# Reading a nanobody's interface with the hemocin immunity protein

A phenylalanine on a loop is the landmark of this site on the hemocin immunity protein from Pasteurellaceae, which also offers several tyrosines, acidic side chains and a hydrophobic tail.

Target sequence: MGVIGPHEGKELDLMLRGLKNLALFYTDYNIPDGFIPYLESGFFKVKKIRINISNKNFFYYYIIYKQKHKRKAKKLSLLLEKSKNCFNSNYERKIGKLLGYSKDDIEFYIETCIYNTINLIP

Starting nanobody: QVQLVESGGGMVQPGGSLRLSCAASGFLFSLSVMSWVRRAPGKGPEWVSTIIPGNGDTNYADSVKGRFTISRDNAKNTLYLQMNSLKPEDTALYYCAAFPRGNYRQHWGQGTQVTVSS

Predicted structure:
Amino acid sequence: MGVIGPHEGKELDLMLRGLKNLALFYTDYNIPDGFIPYLESGFFKVKKIRINISNKNFFYYYIIYKQKHKRKAKKLSLLLEKSKNCFNSNYERKIGKLLGYSKDDIEFYIETCIYNTINLIP
Amino acid sequence: QVQLVESGGGMVQPGGSLRLSCAASGFLFSLSVMSWVRRAPGKGPEWVSTIIPGNGDTNYADSVKGRFTISRDNAKNTLYLQMNSLKPEDTALYYCAAFPRGNYRQHWGQGTQVTVSS
């Protein structure tokens, strides 16, 4: 069974352990401070992507990756652009796979977002 | 920082109407799936309605179909729930929830109380 937020707070550790190839952050949910030494050393790279919503509204995505996964980071950036004005289950599955989520977590996220699967209220 | 602030709750007679609002900030509202969830006294959370980004497709729990309407205004970063033909069983704390892409995280508001009684 899938869960909501399975990588929250763990992104750095999962990437260091090789269990996650890409991490995604964005304006207002910025890159955690623990990444800073690895970005400064060049162990991780960042791809910053501006997404324009309208003439007045935009935001940034930040894709964190190791150099050997640069092609996957590029693929993720293209999927994020294609999905900027929609919620397409096929795109969300591809995005989830690139970010290292399990099939169960991906399907649970999609079901929670679209239909009727709700996790506990805080 | 992410904020979701619900308003518009109150007391109303059976058969009455209320419109809930959820003011959103600090995240990608127009790209997020948004939902209403309610918690009745002594009960667990119950999903009410969802609206997806883009085409704006909506879905509703069977218990509210035909009576409630979810909508959004991306220019104002505001989510709405129009509640008509209210019943005592609709009495609950109503939360808005957001599911931004990419981190699989849910964000929740503090809730607004709706009380339907004679």

All structures and binding effects here come from computational prediction, not from laboratory measurement. Numbering is sequential along each chain and follows no antibody scheme.

Target residues are marked as such; all others belong to the nanobody. Initially, V33 in CDR1 rests against that phenylalanine, target F87, while Y104 in CDR3 lies among target P6, Y101 and Y109. Each mutant is built on the template, the best design so far.

## Mutant 1

How does R to N at position 101, with Y to Q at position 104, stack up against the template? Roughly level in predicted binding, so the template stays.

Position 101 trades a salt bridge with target E92 for a hydrogen bond to target Y61. Q104 moves onto target L24 and Y26, while N103 takes over the backbone bond to target G5. These CDR3 gains and losses may cancel.

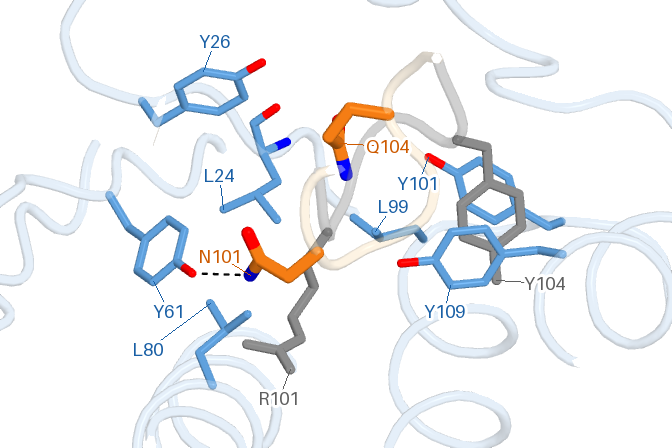
R to N at position 101 and Y to Q at position 104 (old gray, new orange), with target Y26 and Y61 (blue). These views use one predicted model apiece and draw its polar contacts as dashes; some don't hold up in repeat predictions, and the text doesn't count them.

## Mutant 2

Up, down or flat: how does L to R at position 31, with R to H at position 101, affect predicted binding? Up, and this becomes the template.

H101 gives up the salt bridge but hydrogen-bonds to target Y61 and S83 and rests against target L80. R31 sits beside the like-charged target K84. The histidine's fit may explain the gain, though neither substitution is isolated.

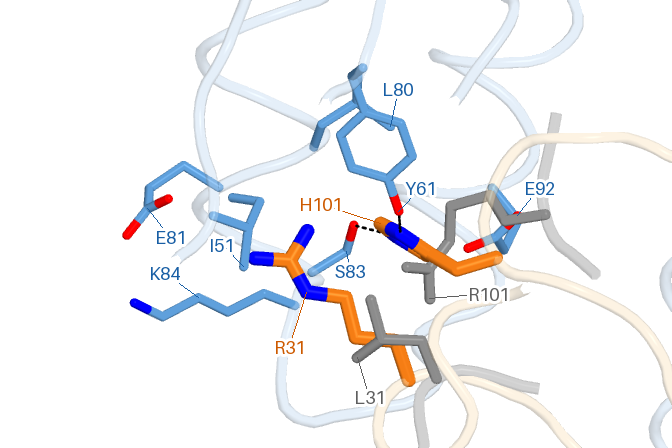
L to R at position 31 and R to H at position 101, with target Y61, S83 and K84.

## Mutant 3

Does combining R to L at position 31, P to D at position 100 and R to P at position 105 compromise recognition? Yes, predicted recognition suffers greatly.

In the template, P100 lies against target Y26 and R105 pairs with target E8. The mutant cannot be placed reliably, so its contacts cannot identify the cause.

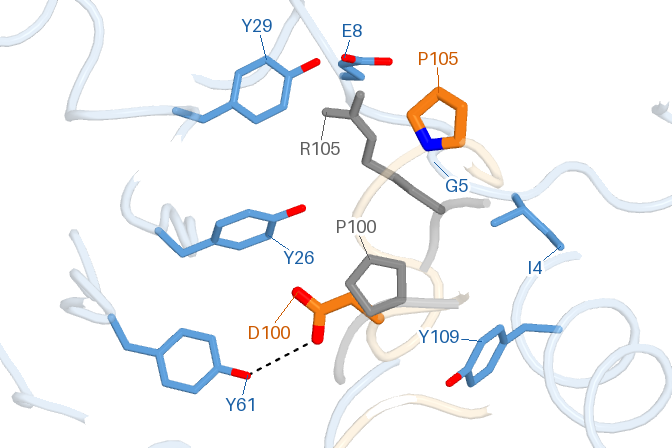
P to D at position 100 and R to P at position 105, with target E8, Y26 and Y29.

## Mutant 4

Should I to N at position 52 go into affinity maturation? No; it is predicted to undermine binding severely.

I52 in CDR2 leans on target F87. Losing that hydrophobic contact may be costly in this template, although the mutant's placement is uncertain.

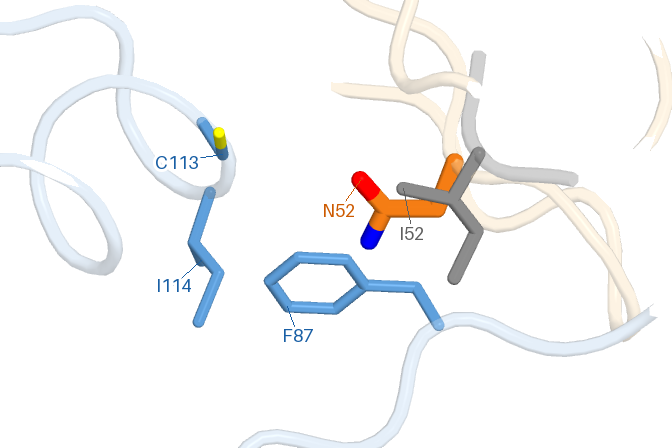
I to N at position 52, with target F87, C113 and I114.

## Mutant 5

How does S to N at position 35 compare with the template? Far behind in predicted binding.

S35 only grazes target N116, and no dependable arrangement emerges for the mutant. There may be little room for a larger side chain.

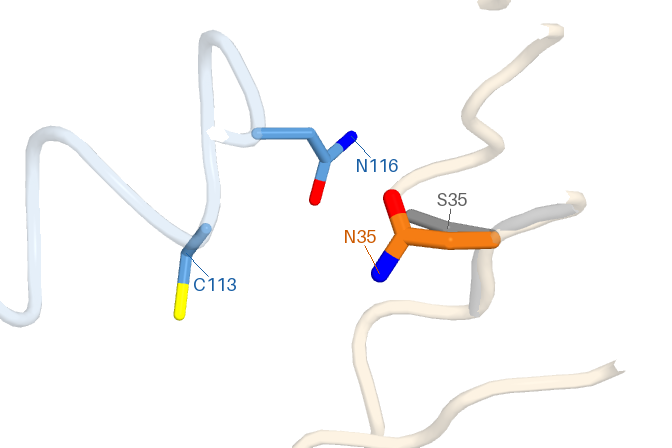
S to N at position 35, overlaid on the template's pose, with target C113 and N116.

## Mutant 6

Does predicted binding go up, down or stay flat with I to N at position 52, F to L at position 99 and G to A at position 102? Up, and all three enter the template.

The nanobody shifts. N52 leaves target F87 to touch target C113 and hydrogen-bond to the backbone of target I114. L99 exchanges target C113 for target I4, and A102's backbone bonds to target Y109. Since N52 fails alone, its effect appears to depend on its companions.

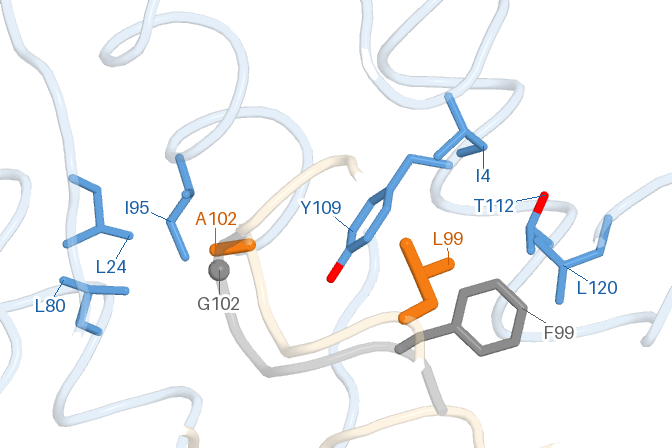
F to L at position 99 and G to A at position 102, with target I4, Y109 and T112.

## Mutant 7

Does S to N at position 30, with A to S at position 102, compromise recognition? Yes, predicted recognition weakens.

Position 30 goes from no stable contact to brushing target K84. S102 keeps the bond to target Y109 and adds one to target E92. Burying a hydroxyl may cost more than that bond repays, but the contacts do not settle it.

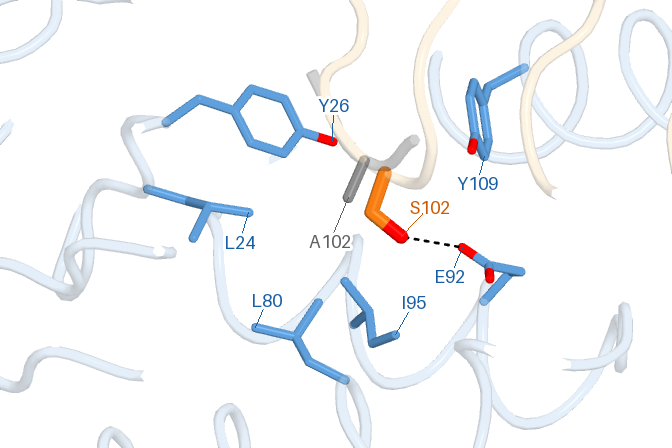
A to S at position 102, with target E92, I95 and Y109.

## Mutant 8

Does R to E at position 31 belong in affinity maturation? No; predicted binding falls sharply.

In this template, R31 forms a salt bridge with target E92 and bonds to the backbone of target S83. Glutamate would probably repel the first and cannot donate a hydrogen bond to the second. The mutant's placement is unresolved.

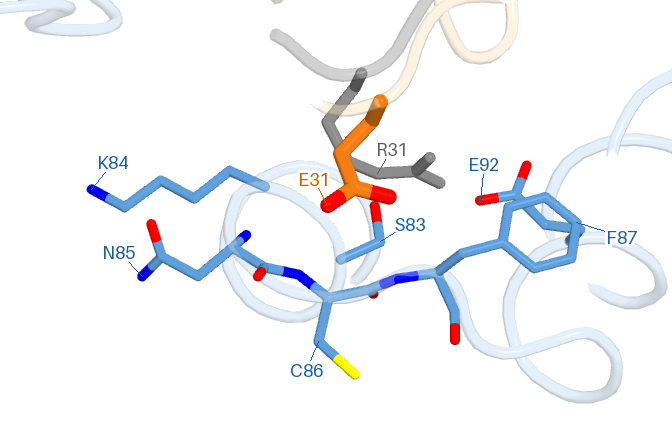
R to E at position 31, with target S83, K84 and E92.

## Mutant 9

Where does A to F at position 102 stand against the template? Far behind in modelled binding.

The backbone bond to target Y109 disappears, as do the bonds from H101 to target S83 and Y104 to target G5. The bulky ring probably pushes CDR3 out of place.

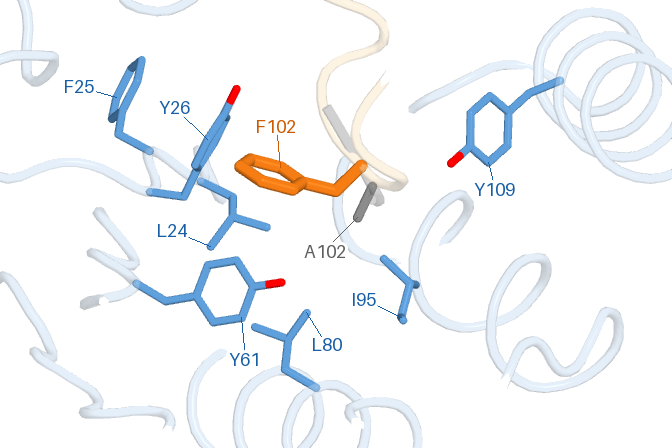
A to F at position 102, with target L24, L80 and Y109.

## Mutant 10

Up, down or flat: what does L to V at position 28 do to predicted binding? Down, steeply.

L28 in CDR1 nestles against target F59 and K84. The shorter valine may not reach them, though no trustworthy structure confirms this.

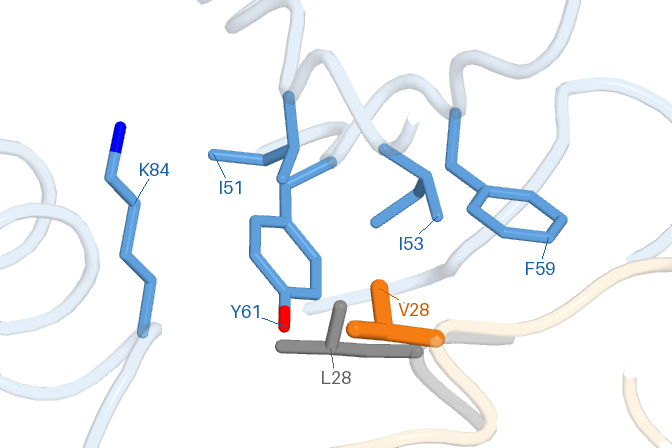
L to V at position 28, with target F59 and K84.

## Mutant 11

Is recognition compromised by G to N at position 26 with A to V at position 102? Yes, it is predicted to decline.

N26 makes closer contact with target T27, but V102 loses the backbone bond to target Y109. This again suggests limited room at 102, although either substitution could be responsible.

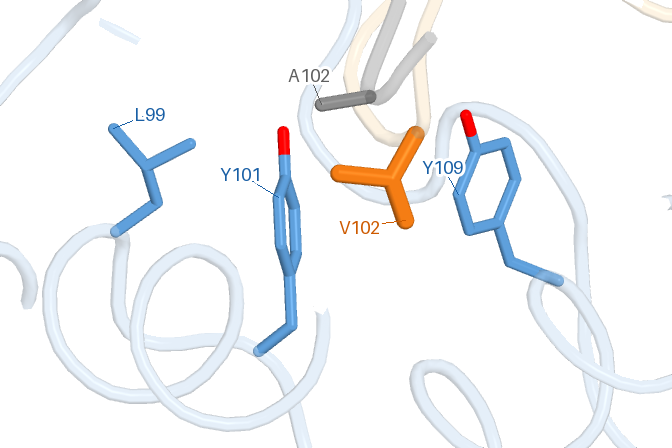
A to V at position 102, the template overlaid on the new pose, with target Y101 and Y109.

## Mutant 12

Should S to F at position 35, T to P at position 50 and R to K at position 105 go forward? No; together they are expected to damage binding badly.

F35 reaches target T112, P50 stays against target N116, and K105 moves a salt bridge from target E11 to target E8. V37 and Q106 lose contacts with the target's tail. The ring or the proline may distort the nanobody's binding face.

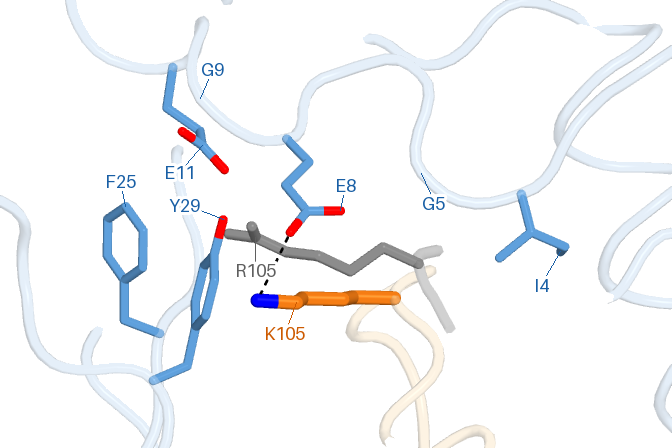
R to K at position 105, with target E8, E11 and Y29.

## Mutant 13

How does P to E at position 100 stack up against the template? Ahead in predicted binding, so it is kept.

Proline rests against target Y26, whereas glutamate hydrogen-bonds to it. The nanobody shifts, bringing L28 onto that tyrosine and pairing N55's backbone with that of target N85. The new bonds and a freer CDR3 backbone may both help.

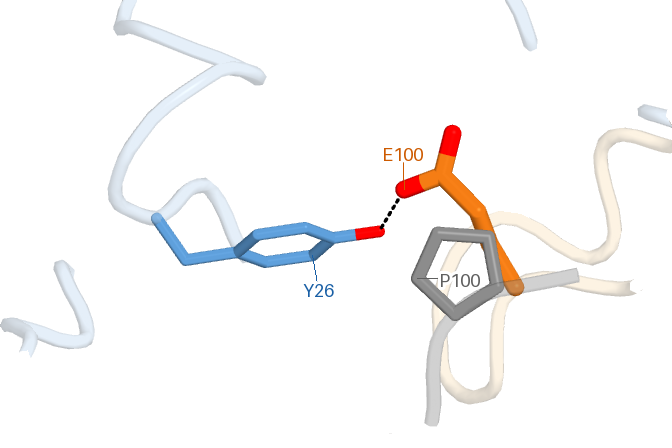
P to E at position 100, with target Y26.

## Mutant 14

Is predicted binding up, down or flat after N to D at position 103? Far down.

N103 hydrogen-bonds to target Y26 and lies against target Y29, while D103 makes only glancing contacts. Aspartate lacks the amide's hydrogen-bond donor and adds a negative charge beside E100; either could explain the loss.

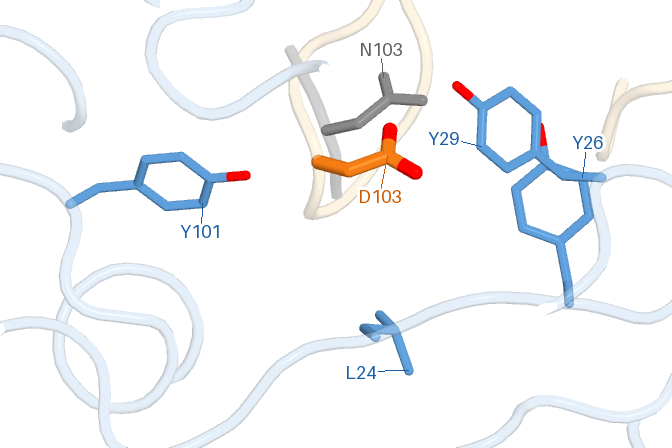
N to D at position 103, with target Y26 and Y29.

## Mutant 15

Does V to T at position 33 compromise recognition? No, predicted recognition improves, and T33 joins the template.

Both side chains touch target C113. Nearby, V37 gains contact with target N116, and T50 with target I114. Threonine keeps valine's shape, but its hydroxyl shows no bond to the target, so the gain may be indirect.

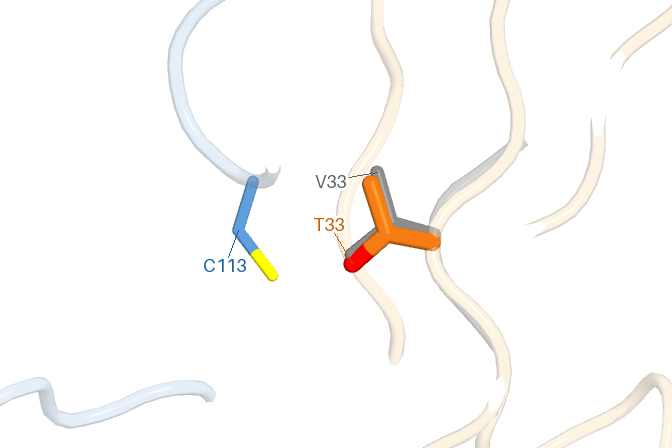
V to T at position 33, with target C113.

## Mutant 16

Should affinity maturation take up R to L at position 31 with N to D at position 55? No; predicted binding is much weaker.

L31 still touches target F59 and K84 but loses arginine's bonds to the backbone of target S83 and K84. D55 keeps its backbone pairing with target N85. The lost bonds are a plausible cause, though D55's charge may contribute.

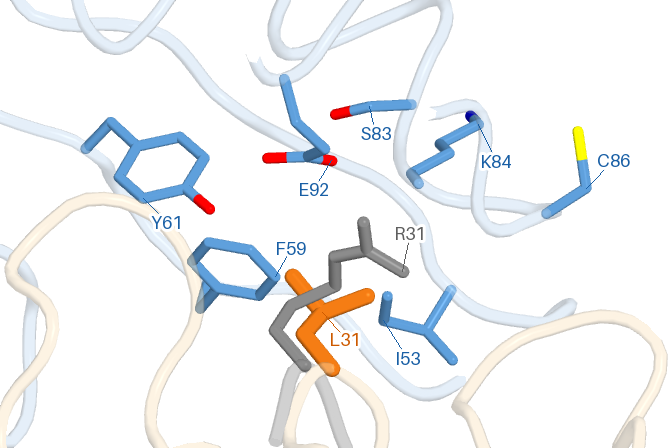
R to L at position 31, with target F59, S83 and K84.

## Mutant 17

How do R to W at position 31, T to F at position 50 and N to M at position 52 fare against the template? Far behind in computed binding.

W31 meets target I51 and K84, F50 moves from target I114 to target N116, and M52 stays on target F87. Positions 31 and 52 both lose hydrogen bonds to the target's backbone, which hydrophobic bulk apparently fails to replace.

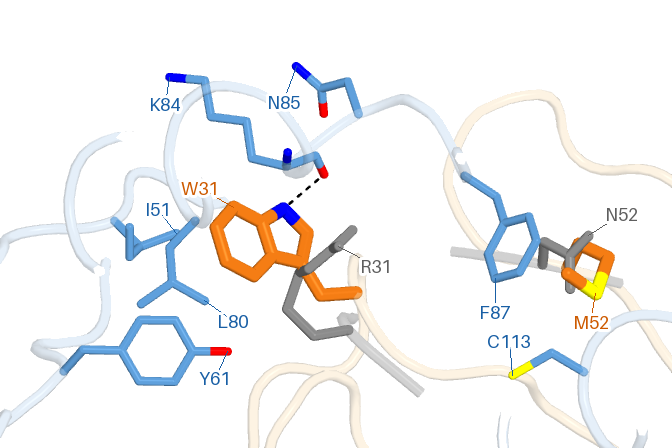
R to W at position 31 and N to M at position 52, with target K84, F87 and C113.

## Mutant 18

Up, down or flat: how does T to W at position 33 affect predicted binding? Down, by a wide margin.

W33 keeps target C113 and adds target F87, but V37, W47 and T50 lose contacts along target I114 to N116. The large ring may wedge these surfaces apart.

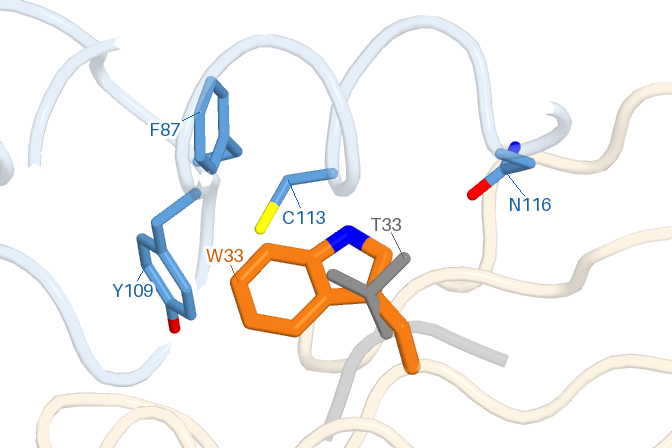
T to W at position 33, with target F87, C113 and N116.

## What this target wants

The best design is mutant 15, predicted to bind far better than the start, with a confidently modelled interface. It carries the new residues R31, T33, N52, L99, E100, H101 and A102.

Final sequence: QVQLVESGGGMVQPGGSLRLSCAASGFLFSRSTMSWVRRAPGKGPEWVSTINPGNGDTNYADSVKGRFTISRDNAKNTLYLQMNSLKPEDTALYYCAALEHANYRQHWGQGTQVTVSS

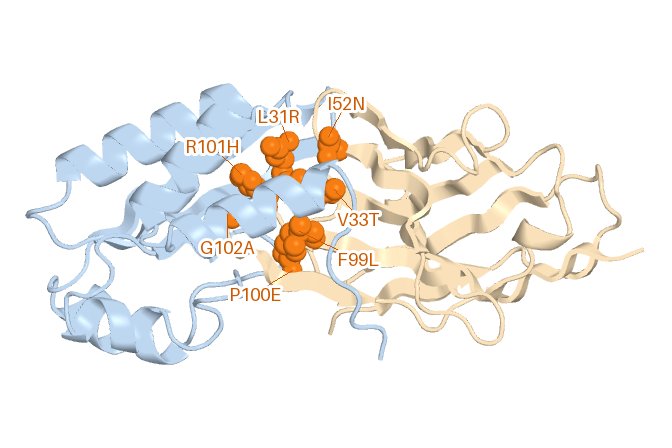
The final complex, with the target pale blue, the nanobody pale orange and the changed side chains as orange spheres.

In CDR3, the predictions favor hydrogen-bonding partners for the target's tyrosines: E100 and N103 for target Y26, and H101 for target Y61. Alanine suits position 102. Y104 supplies aromatic packing and R105 pairs with target E8, though neither is tested alone.

In CDR1 and CDR2, they favor leucine at 28 against target F59, arginine at 31 to reach the target's backbone, and small residues at 33 and 35. N52 is favored only alongside L99 and A102. Framework residues P45, Y95 and W108 cover target I121.

The predictions argue against bulk at 33, 35 or 102, negative charge at 31 or 103, and shortening L28. Added packing tends to disappoint when existing hydrogen bonds or neighboring contacts are lost.